# Substitutions in a nanobody against mouse Stard4

The target is mouse StAR-related lipid transfer protein 4 (Stard4): ASISTKLQNTLIQYHSIKEDEWRVAKKVKDVTVWRKPSEEFNGYLYKAQGVMDDVVNNVIDHIRPGPWRLDWDRLMTSLDVLEHFEENCCVMRYTTAGQLLNIISPREFVDFSYTVGYEEGLLSCGVSVEWSETRPEFVRGYNHPCGWFCVPLKDSPSQSLLTGYIQTDLRGMIPQSAVDTAMASTLANFYSDLRKGLR

The starting binder is a 124-residue nanobody: EVQLVESGGGLVQPGGSLRLSCAASGFTFSSYSYIHWVRRAPGKGEELVARISPSGGSTSYADSVKGRFTISADISKNTAYLQMNSLRVEDTAVYYCARKSATVSTGTKAFDYWGQGTLVTVSS

This is the structural model for those sequences.
């Protein structure tokens, strides 16, 4: 099966994980962040969920690789599309700012990105790929299969439910407690920042 | 060769309407190529007026034009439109259609292709 098909199936599997397997890691307003041990690396698979006051296509267009992402995502400091295969898939390289007073120094990621239909909505998913070019100002991190499901709210057609699954290996020498704190906060901030960008 | 050709500008009274068109050639609308309407009023810098995603379902507007302007696209004609209603004197500008692509360059970089512009004059 293709990388896109395997990636999609993995995210659908995560979306089927039973509620009792998750532990709450953080709540901010109407956004909940859960986690469970990852099967991909020594770390956690995070799940986040919250309602967005916009339609699926616009929400996902702000998340997938594109010109809008850097307008609102304060953690992301650059985004380059390295290879463009189809309208819905590419290889991108992006960078993130330092976190926790630079205890987590700036990272770069090189990811395959794939966007596809899911029920009445969309799934935008990704996974890091091998890329030999490195830059000394960044630590190369690795995103294990990750993605965002976005579906319309049944009784509120101007709104959508956004659910994310994130498992990032930040690499380098970082205390695990700092990683865990940064991941939960990053996911909560993602929602608040995206809400501001959609306005 | 990528080209964007604007049309539909003209002289109109306050409260009137105009529909601008942007015919694209040399590329088709895609997930990574957005069409924007940008305007330049006399003595002012560039203002992003509206943008539309390739699917046609995702739009964004400047606060100054929300509720009055509507951007749309007809993929079969490879053409984007800007319907301008309830026009005001402050809307007087040269309107440009521009493409912004995420295939190269970082983030909010400048538009990679521009049309020659179409003049809209709103005056009584």

The site on Stard4 combines helical residues (N57, N58, D61, P67, W68, L70, D71), strand residues (T77, S78, L79, V81, H84, E86, C89, C90) and loop residues (P65, G66, M76, E87), so it mixes nonpolar surface with several acidic side chains. Numbering is sequential along each chain and follows no antibody scheme.

All structures and binding changes here come from computer prediction, with nothing measured at the bench.

## Round 1: S33→T/H36→G

Both substitutions fall in CDR1. The starting nanobody cannot be placed reliably on Stard4, so neither old residue has contacts to describe. In the modelled complex, the pair greatly enhances affinity, and this becomes the working design.

T33 just grazes target P67, and G36 makes no consistent contact. Such slim contacts don't explain the gain. Removing the histidine may change how the loops sit, but neither substitution is tested alone.

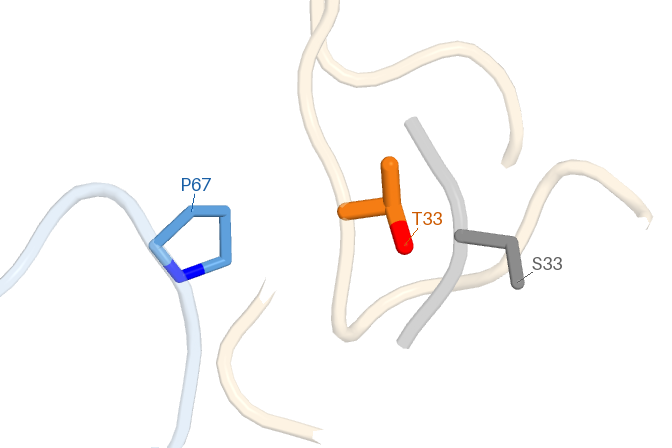
S33→T beside target P67, with the old side chain in gray, the new one in orange and the target in blue. The close-ups each come from a single predicted structure, whose polar contacts are dashed; some don't hold up in repeat predictions, and the text doesn't count them.

## Round 2: T33→V/T108→V

T33 lies at the edge of target P67, and T108 in CDR3 brushes target L70. Each trades a hydroxyl for a methyl group. The variant's predicted binding slightly outperforms the working design, so both are kept.

V33 still only grazes the proline, and V108 has no regular partner. Binder A102 shifts from target G66 to L79, binder V104 settles against target T77 and S78, and binder K109 leaves target L70. The benefit may come from this repositioning of CDR3.

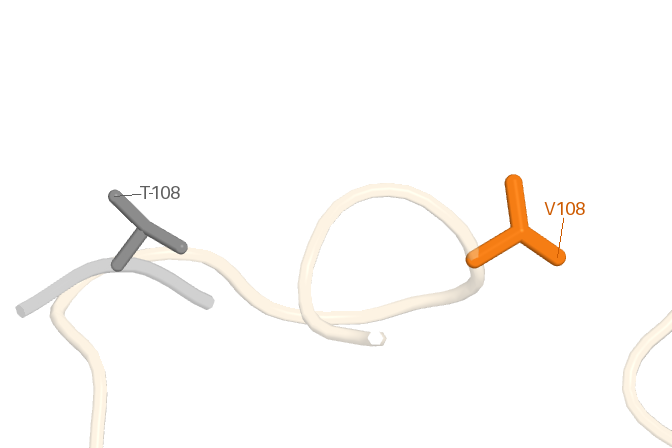
T108→V, with the old binder overlaid on the new pose and no target residue near enough to draw.

## Round 3: S31→H

S31 in CDR1 hydrogen-bonds to target E87 through both backbone and side chain. With histidine there, predicted recognition of Stard4 is essentially unchanged, and the working design keeps serine.

H31 retains the backbone bond, rests against target R64 and E87, and hydrogen-bonds to target D61. CDR3 gains backbone bonds too, but binder Y32 comes off target P65. The gains and losses plausibly cancel.

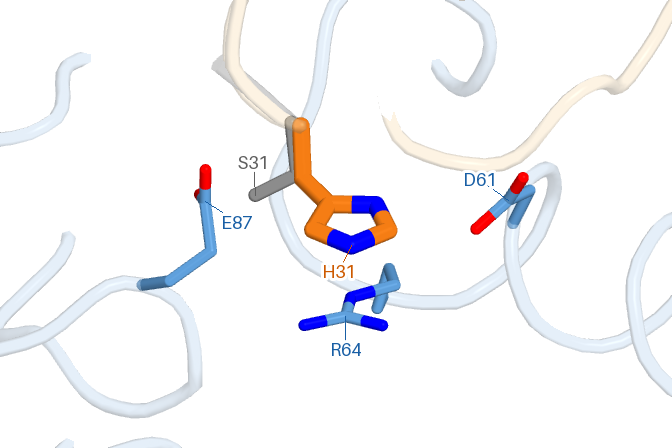
S31→H with target D61, R64 and E87.

## Round 4: T106→Y/V108→T

In CDR3, T106 sits against target D71, while V108 has no lasting contact. The prediction suggests that this pair leaves affinity slightly higher, and it carries forward.

Y106 hydrogen-bonds through its backbone to target D80, and the restored T108 brushes target L70. Binder A102 forms a backbone-to-backbone bond with target V81, which binder T103 now also contacts. Since the new bonds use main-chain atoms, loop placement may matter more than the aromatic ring.

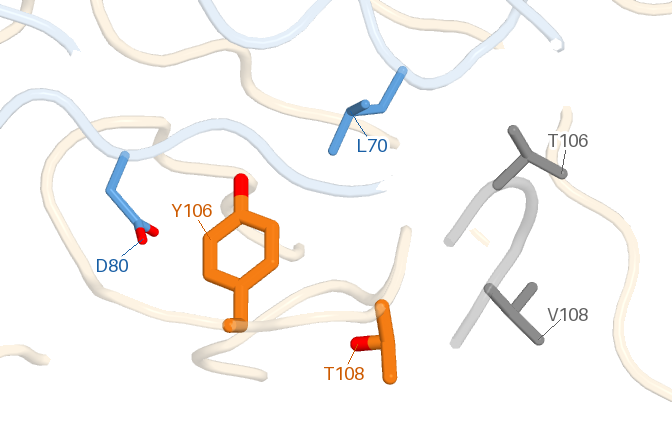
T106→Y/V108→T with target L70 and D80, the old binder overlaid on the new pose.

## Round 5: Y32→L/V33→I/A102→K/K109→F

Y32 in CDR1 nestles among target V81, H84, E87 and C90 and hydrogen-bonds to the target backbone at E86, E87 and C89. V33 grazes target P67. In CDR3, A102 contacts target G66 and V81, and K109 leans on target L70. Together, the substitutions sharply reduce predicted affinity and are discarded.

The nanobody no longer has a reliable placement. Losing Y32 is a reasonable suspect, because leucine has neither its ring nor its hydroxyl, though a lysine at 102 beside nonpolar surface could also hurt.

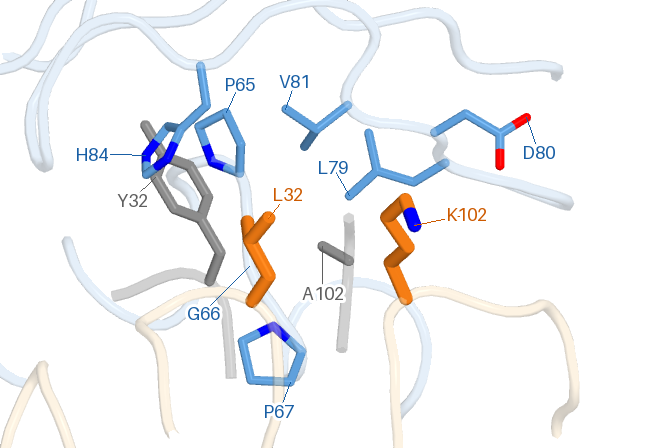
Y32→L and A102→K with target residues including G66, P67, V81 and H84.

## Round 6: F29→N/Y32→N/K100→Y/Y106→S

F29 in CDR1 skims target E87, and Y32 holds the network just described. K100 in CDR3 forms a salt bridge with target D71, lies against target P67 and bonds to its backbone. Y106 has its backbone bond to target D80. The variant's computed binding falls far below that of the working design, which stays as it is.

Again there is no dependable complex. This round and the previous one both remove Y32, which suggests it matters, but losing the K100 salt bridge could be just as costly.

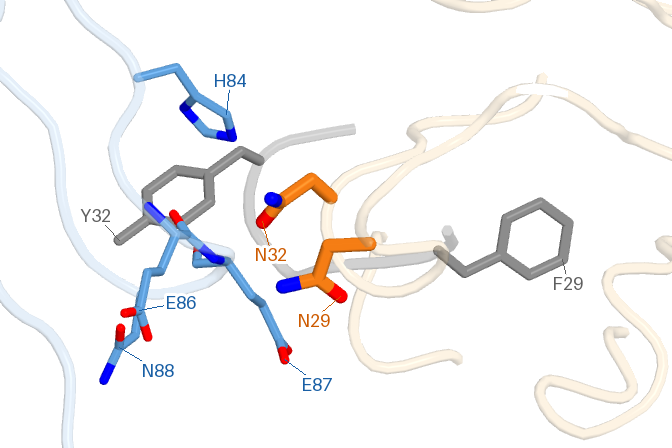
Y32→N and F29→N with target H84, E86, E87 and N88, the old binder overlaid on the new pose.

## Round 7: V33→I/S55→K/Y106→T/T108→V

V33, S55 (in CDR2) and T108 make only glancing contact with target P67, E87 and L70, respectively, while Y106 bonds to target D80. In this variant, predicted recognition is slightly better, and all four substitutions are adopted.

I33 and K55 keep the same light contacts, T106 brushes target L70, and V108 has no consistent partner. Elsewhere, the backbone of binder G56 bonds to target N57, and binder D63 forms a salt bridge with target R199. Positions 106 and 108 simply undo round 4, which points toward I33 or K55. A lysine near target E87 would make electrostatic sense.

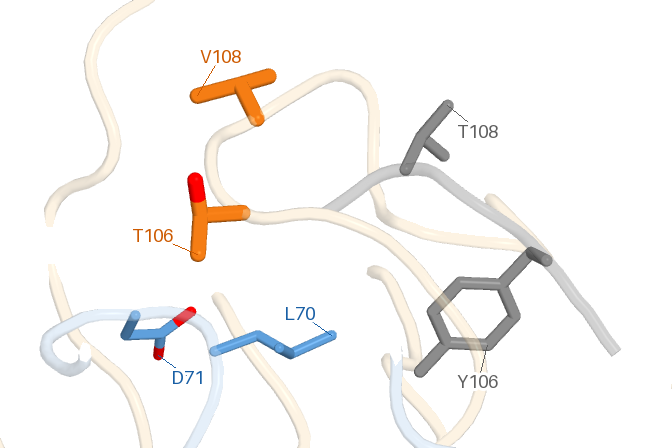
Y106→T and T108→V with target L70 and D71, the old binder overlaid on the new pose.

## Round 8: K55→S/V104→I/S105→E

K55 skims target E87. In CDR3, V104 lightly touches target L70 and L79, and S105 just reaches that same L70. It would seem that these substitutions leave predicted affinity lower, so they are dropped.

S55 stays near target E87, and I104 grazes target L79 and D80. E105 gains a salt bridge with target R135 but also presses against the negatively charged target D80. That repulsion may outweigh the new pairing, although the variant also gives up K55 and the bridge from binder D63 to target R199.

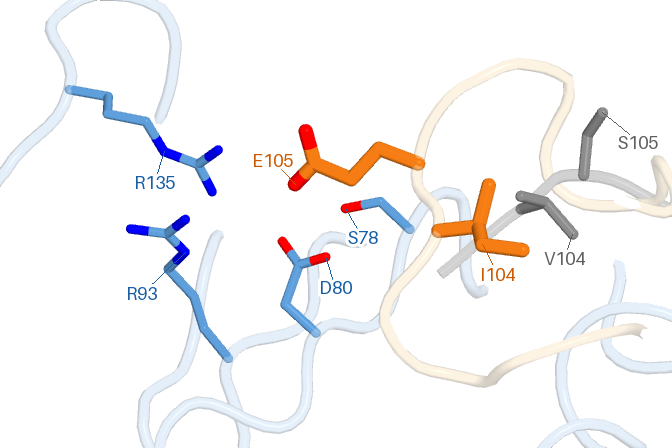
S105→E and V104→I with target S78, D80, R93 and R135, the old binder overlaid on the new pose.

## Round 9: S53→N

S53 in CDR2 rests against target W68. In the modelled complex, asparagine is a slightly affinity-reducing change, and serine stays.

N53 keeps the tryptophan contact and adds a hydrogen bond to target D61. However, binder Y32 loses its bond to the backbone of target C89, and binder D63 loses its salt bridge. A new hydrogen bond apparently need not pay for disturbances elsewhere.

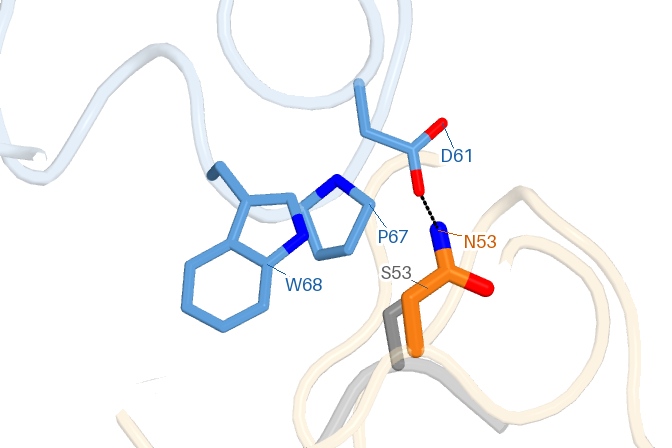
S53→N with target D61, P67 and W68.

## Round 10: S53→N/A102→L

S53 contacts target W68, and A102 sits against target G66. This variant's predicted binding underperforms the working design by a wide margin, and neither substitution is kept.

N53 behaves as before, while L102 reaches target G66, L79 and V81. Binder Y32 now loses bonds to the target backbone at both E86 and C89, and binder S58 no longer packs against target W68. Since N53 alone costs little, leucine appears harmful in this setting, perhaps because accommodating both larger residues displaces CDR1.

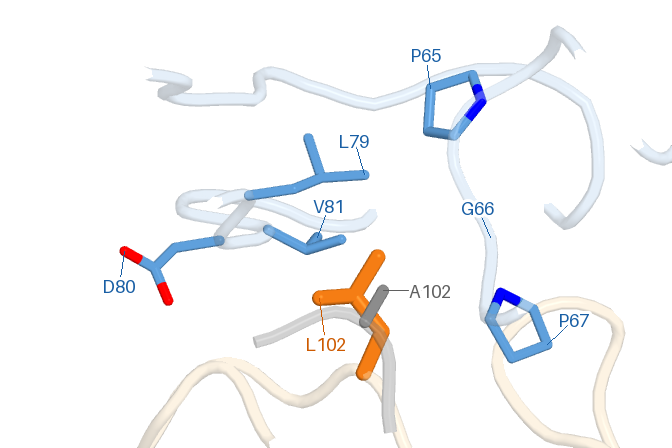
A102→L with target residues including G66, L79 and V81.

## Round 11: K55→S/A102→M/V108→I

K55 lies at the edge of target E87, A102 contacts target G66, and V108 has no regular partner. With these substitutions, computed recognition is poorer, so the working design is unchanged.

M102 spreads over target G66, L79 and V81, while S55 and I108 add no direct contact. Binder Y32 loses the same bonds as in round 10, and binder S31 loses its bond to the backbone of target E87. Extra bulk at 102 may again be unsettling CDR1, though the missing lysine could contribute.

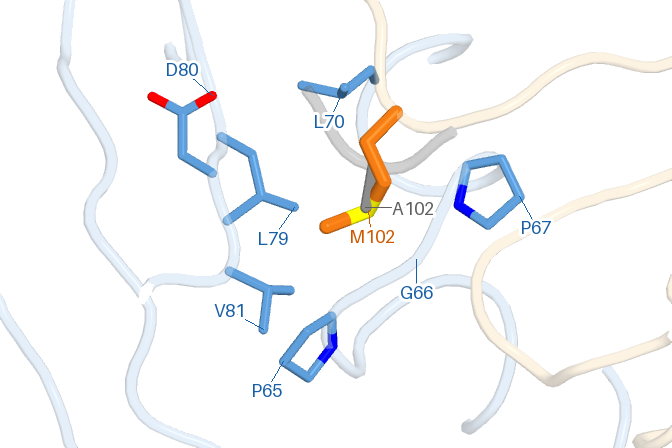
A102→M with target residues including G66, L70, L79 and V81.

## Round 12: T103→Y

T103 in CDR3 lightly touches target L79, D80 and V81. Tyrosine seems to leave predicted affinity about where it was, and threonine is retained.

Y103 lies against target H84, and binder V104 gains a backbone bond to target V81 along with packing against target V81 and L82. The salt bridge from binder D63 disappears, so this looks like an even trade.

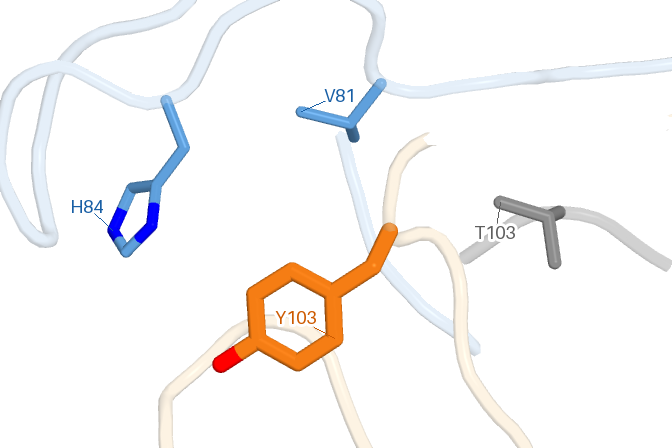
T103→Y with target V81 and H84, the old binder overlaid on the new pose.

## Round 13: V104→T

V104 brushes target L70 and L79. Threonine, similar in shape but more polar, is predicted to be a slightly affinity-enhancing change and joins the working design.

The contacts are the same, so they don't explain the gain. A hydroxyl may simply suit a partly exposed position.

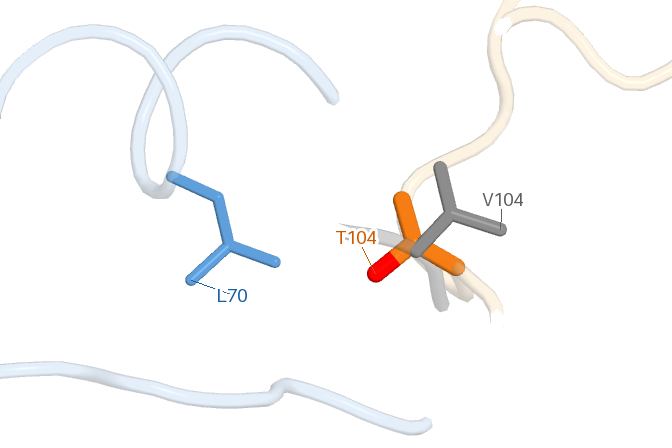
V104→T beside target L70.

## Round 14: A102→L/V108→I

A102 still rests on target G66, and V108 has no lasting contact. The variant's predicted binding outperforms the working design, and both substitutions are kept.

L102 fits against target G66, P67, L70 and L79, while I108 remains without a steady partner. Binder Y32 loses its contact with target P65 and its bond to target E86, but bonds to target H84. Binder S53 gains a bond to target D61, and binder K100 packs against target P67.

Compare round 10, where leucine meets target V81 instead of P67 and L70. Here the binder has S53, T104 and I108, and this setting may let leucine seat better in the nonpolar patch. Which of those differences matters is unresolved.

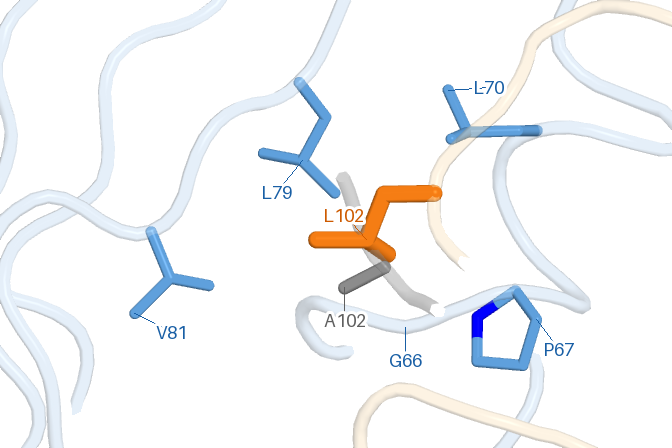
A102→L with target G66, P67, L70, L79 and V81.

## The resulting design and what Stard4 wants

The best design overall comes from round 14: EVQLVESGGGLVQPGGSLRLSCAASGFTFSSYIYIGWVRRAPGKGEELVARISPKGGSTSYADSVKGRFTISADISKNTAYLQMNSLRVEDTAVYYCARKSLTTSTGIKAFDYWGQGTLVTVSS

It carries S33→I/H36→G/S55→K/A102→L/V104→T/T108→I and is predicted to bind far better than the start, with a confidently modelled interface.

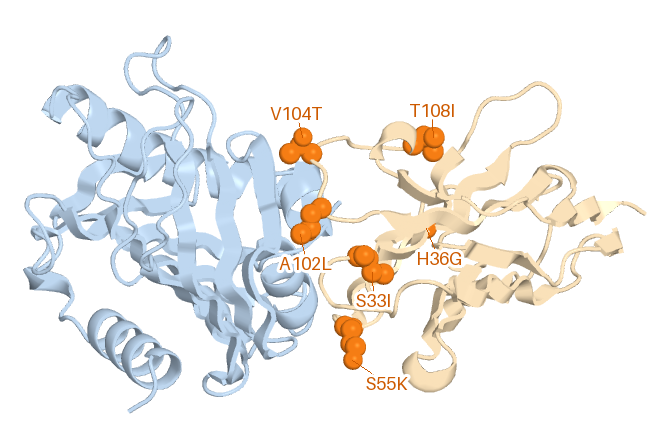
The final complex, with Stard4 in pale blue, the nanobody in pale orange and side chains that differ from the start as orange spheres.

The predictions favor a binder that covers the nonpolar surface around target P67 and W68 while pairing with nearby acids. Binder Y34 packs against both and hydrogen-bonds to target D71, which also takes salt bridges from binder R51 and K100. Small hydroxyl side chains at binder 53 and 58 serve target D61. Toward the strands, the favored arrangement has binder Y32 against target V81 and H84, with binder S31 and K55 at target E87. Much of this rests on modelled contacts alone, since Y34, R51 and S58 are never varied.

In CDR3, the predictions favor threonines at 104 and 106 and leucine at 102, the leucine only where the rest of the binder accommodates it. They also support keeping G36 and a β-branched residue at 33, which arrive together with the large early gain despite making little contact.

They disfavor combinations that remove Y32 or K100, an acid at binder 105 beside target D80, and asparagine at binder 53, especially alongside L102.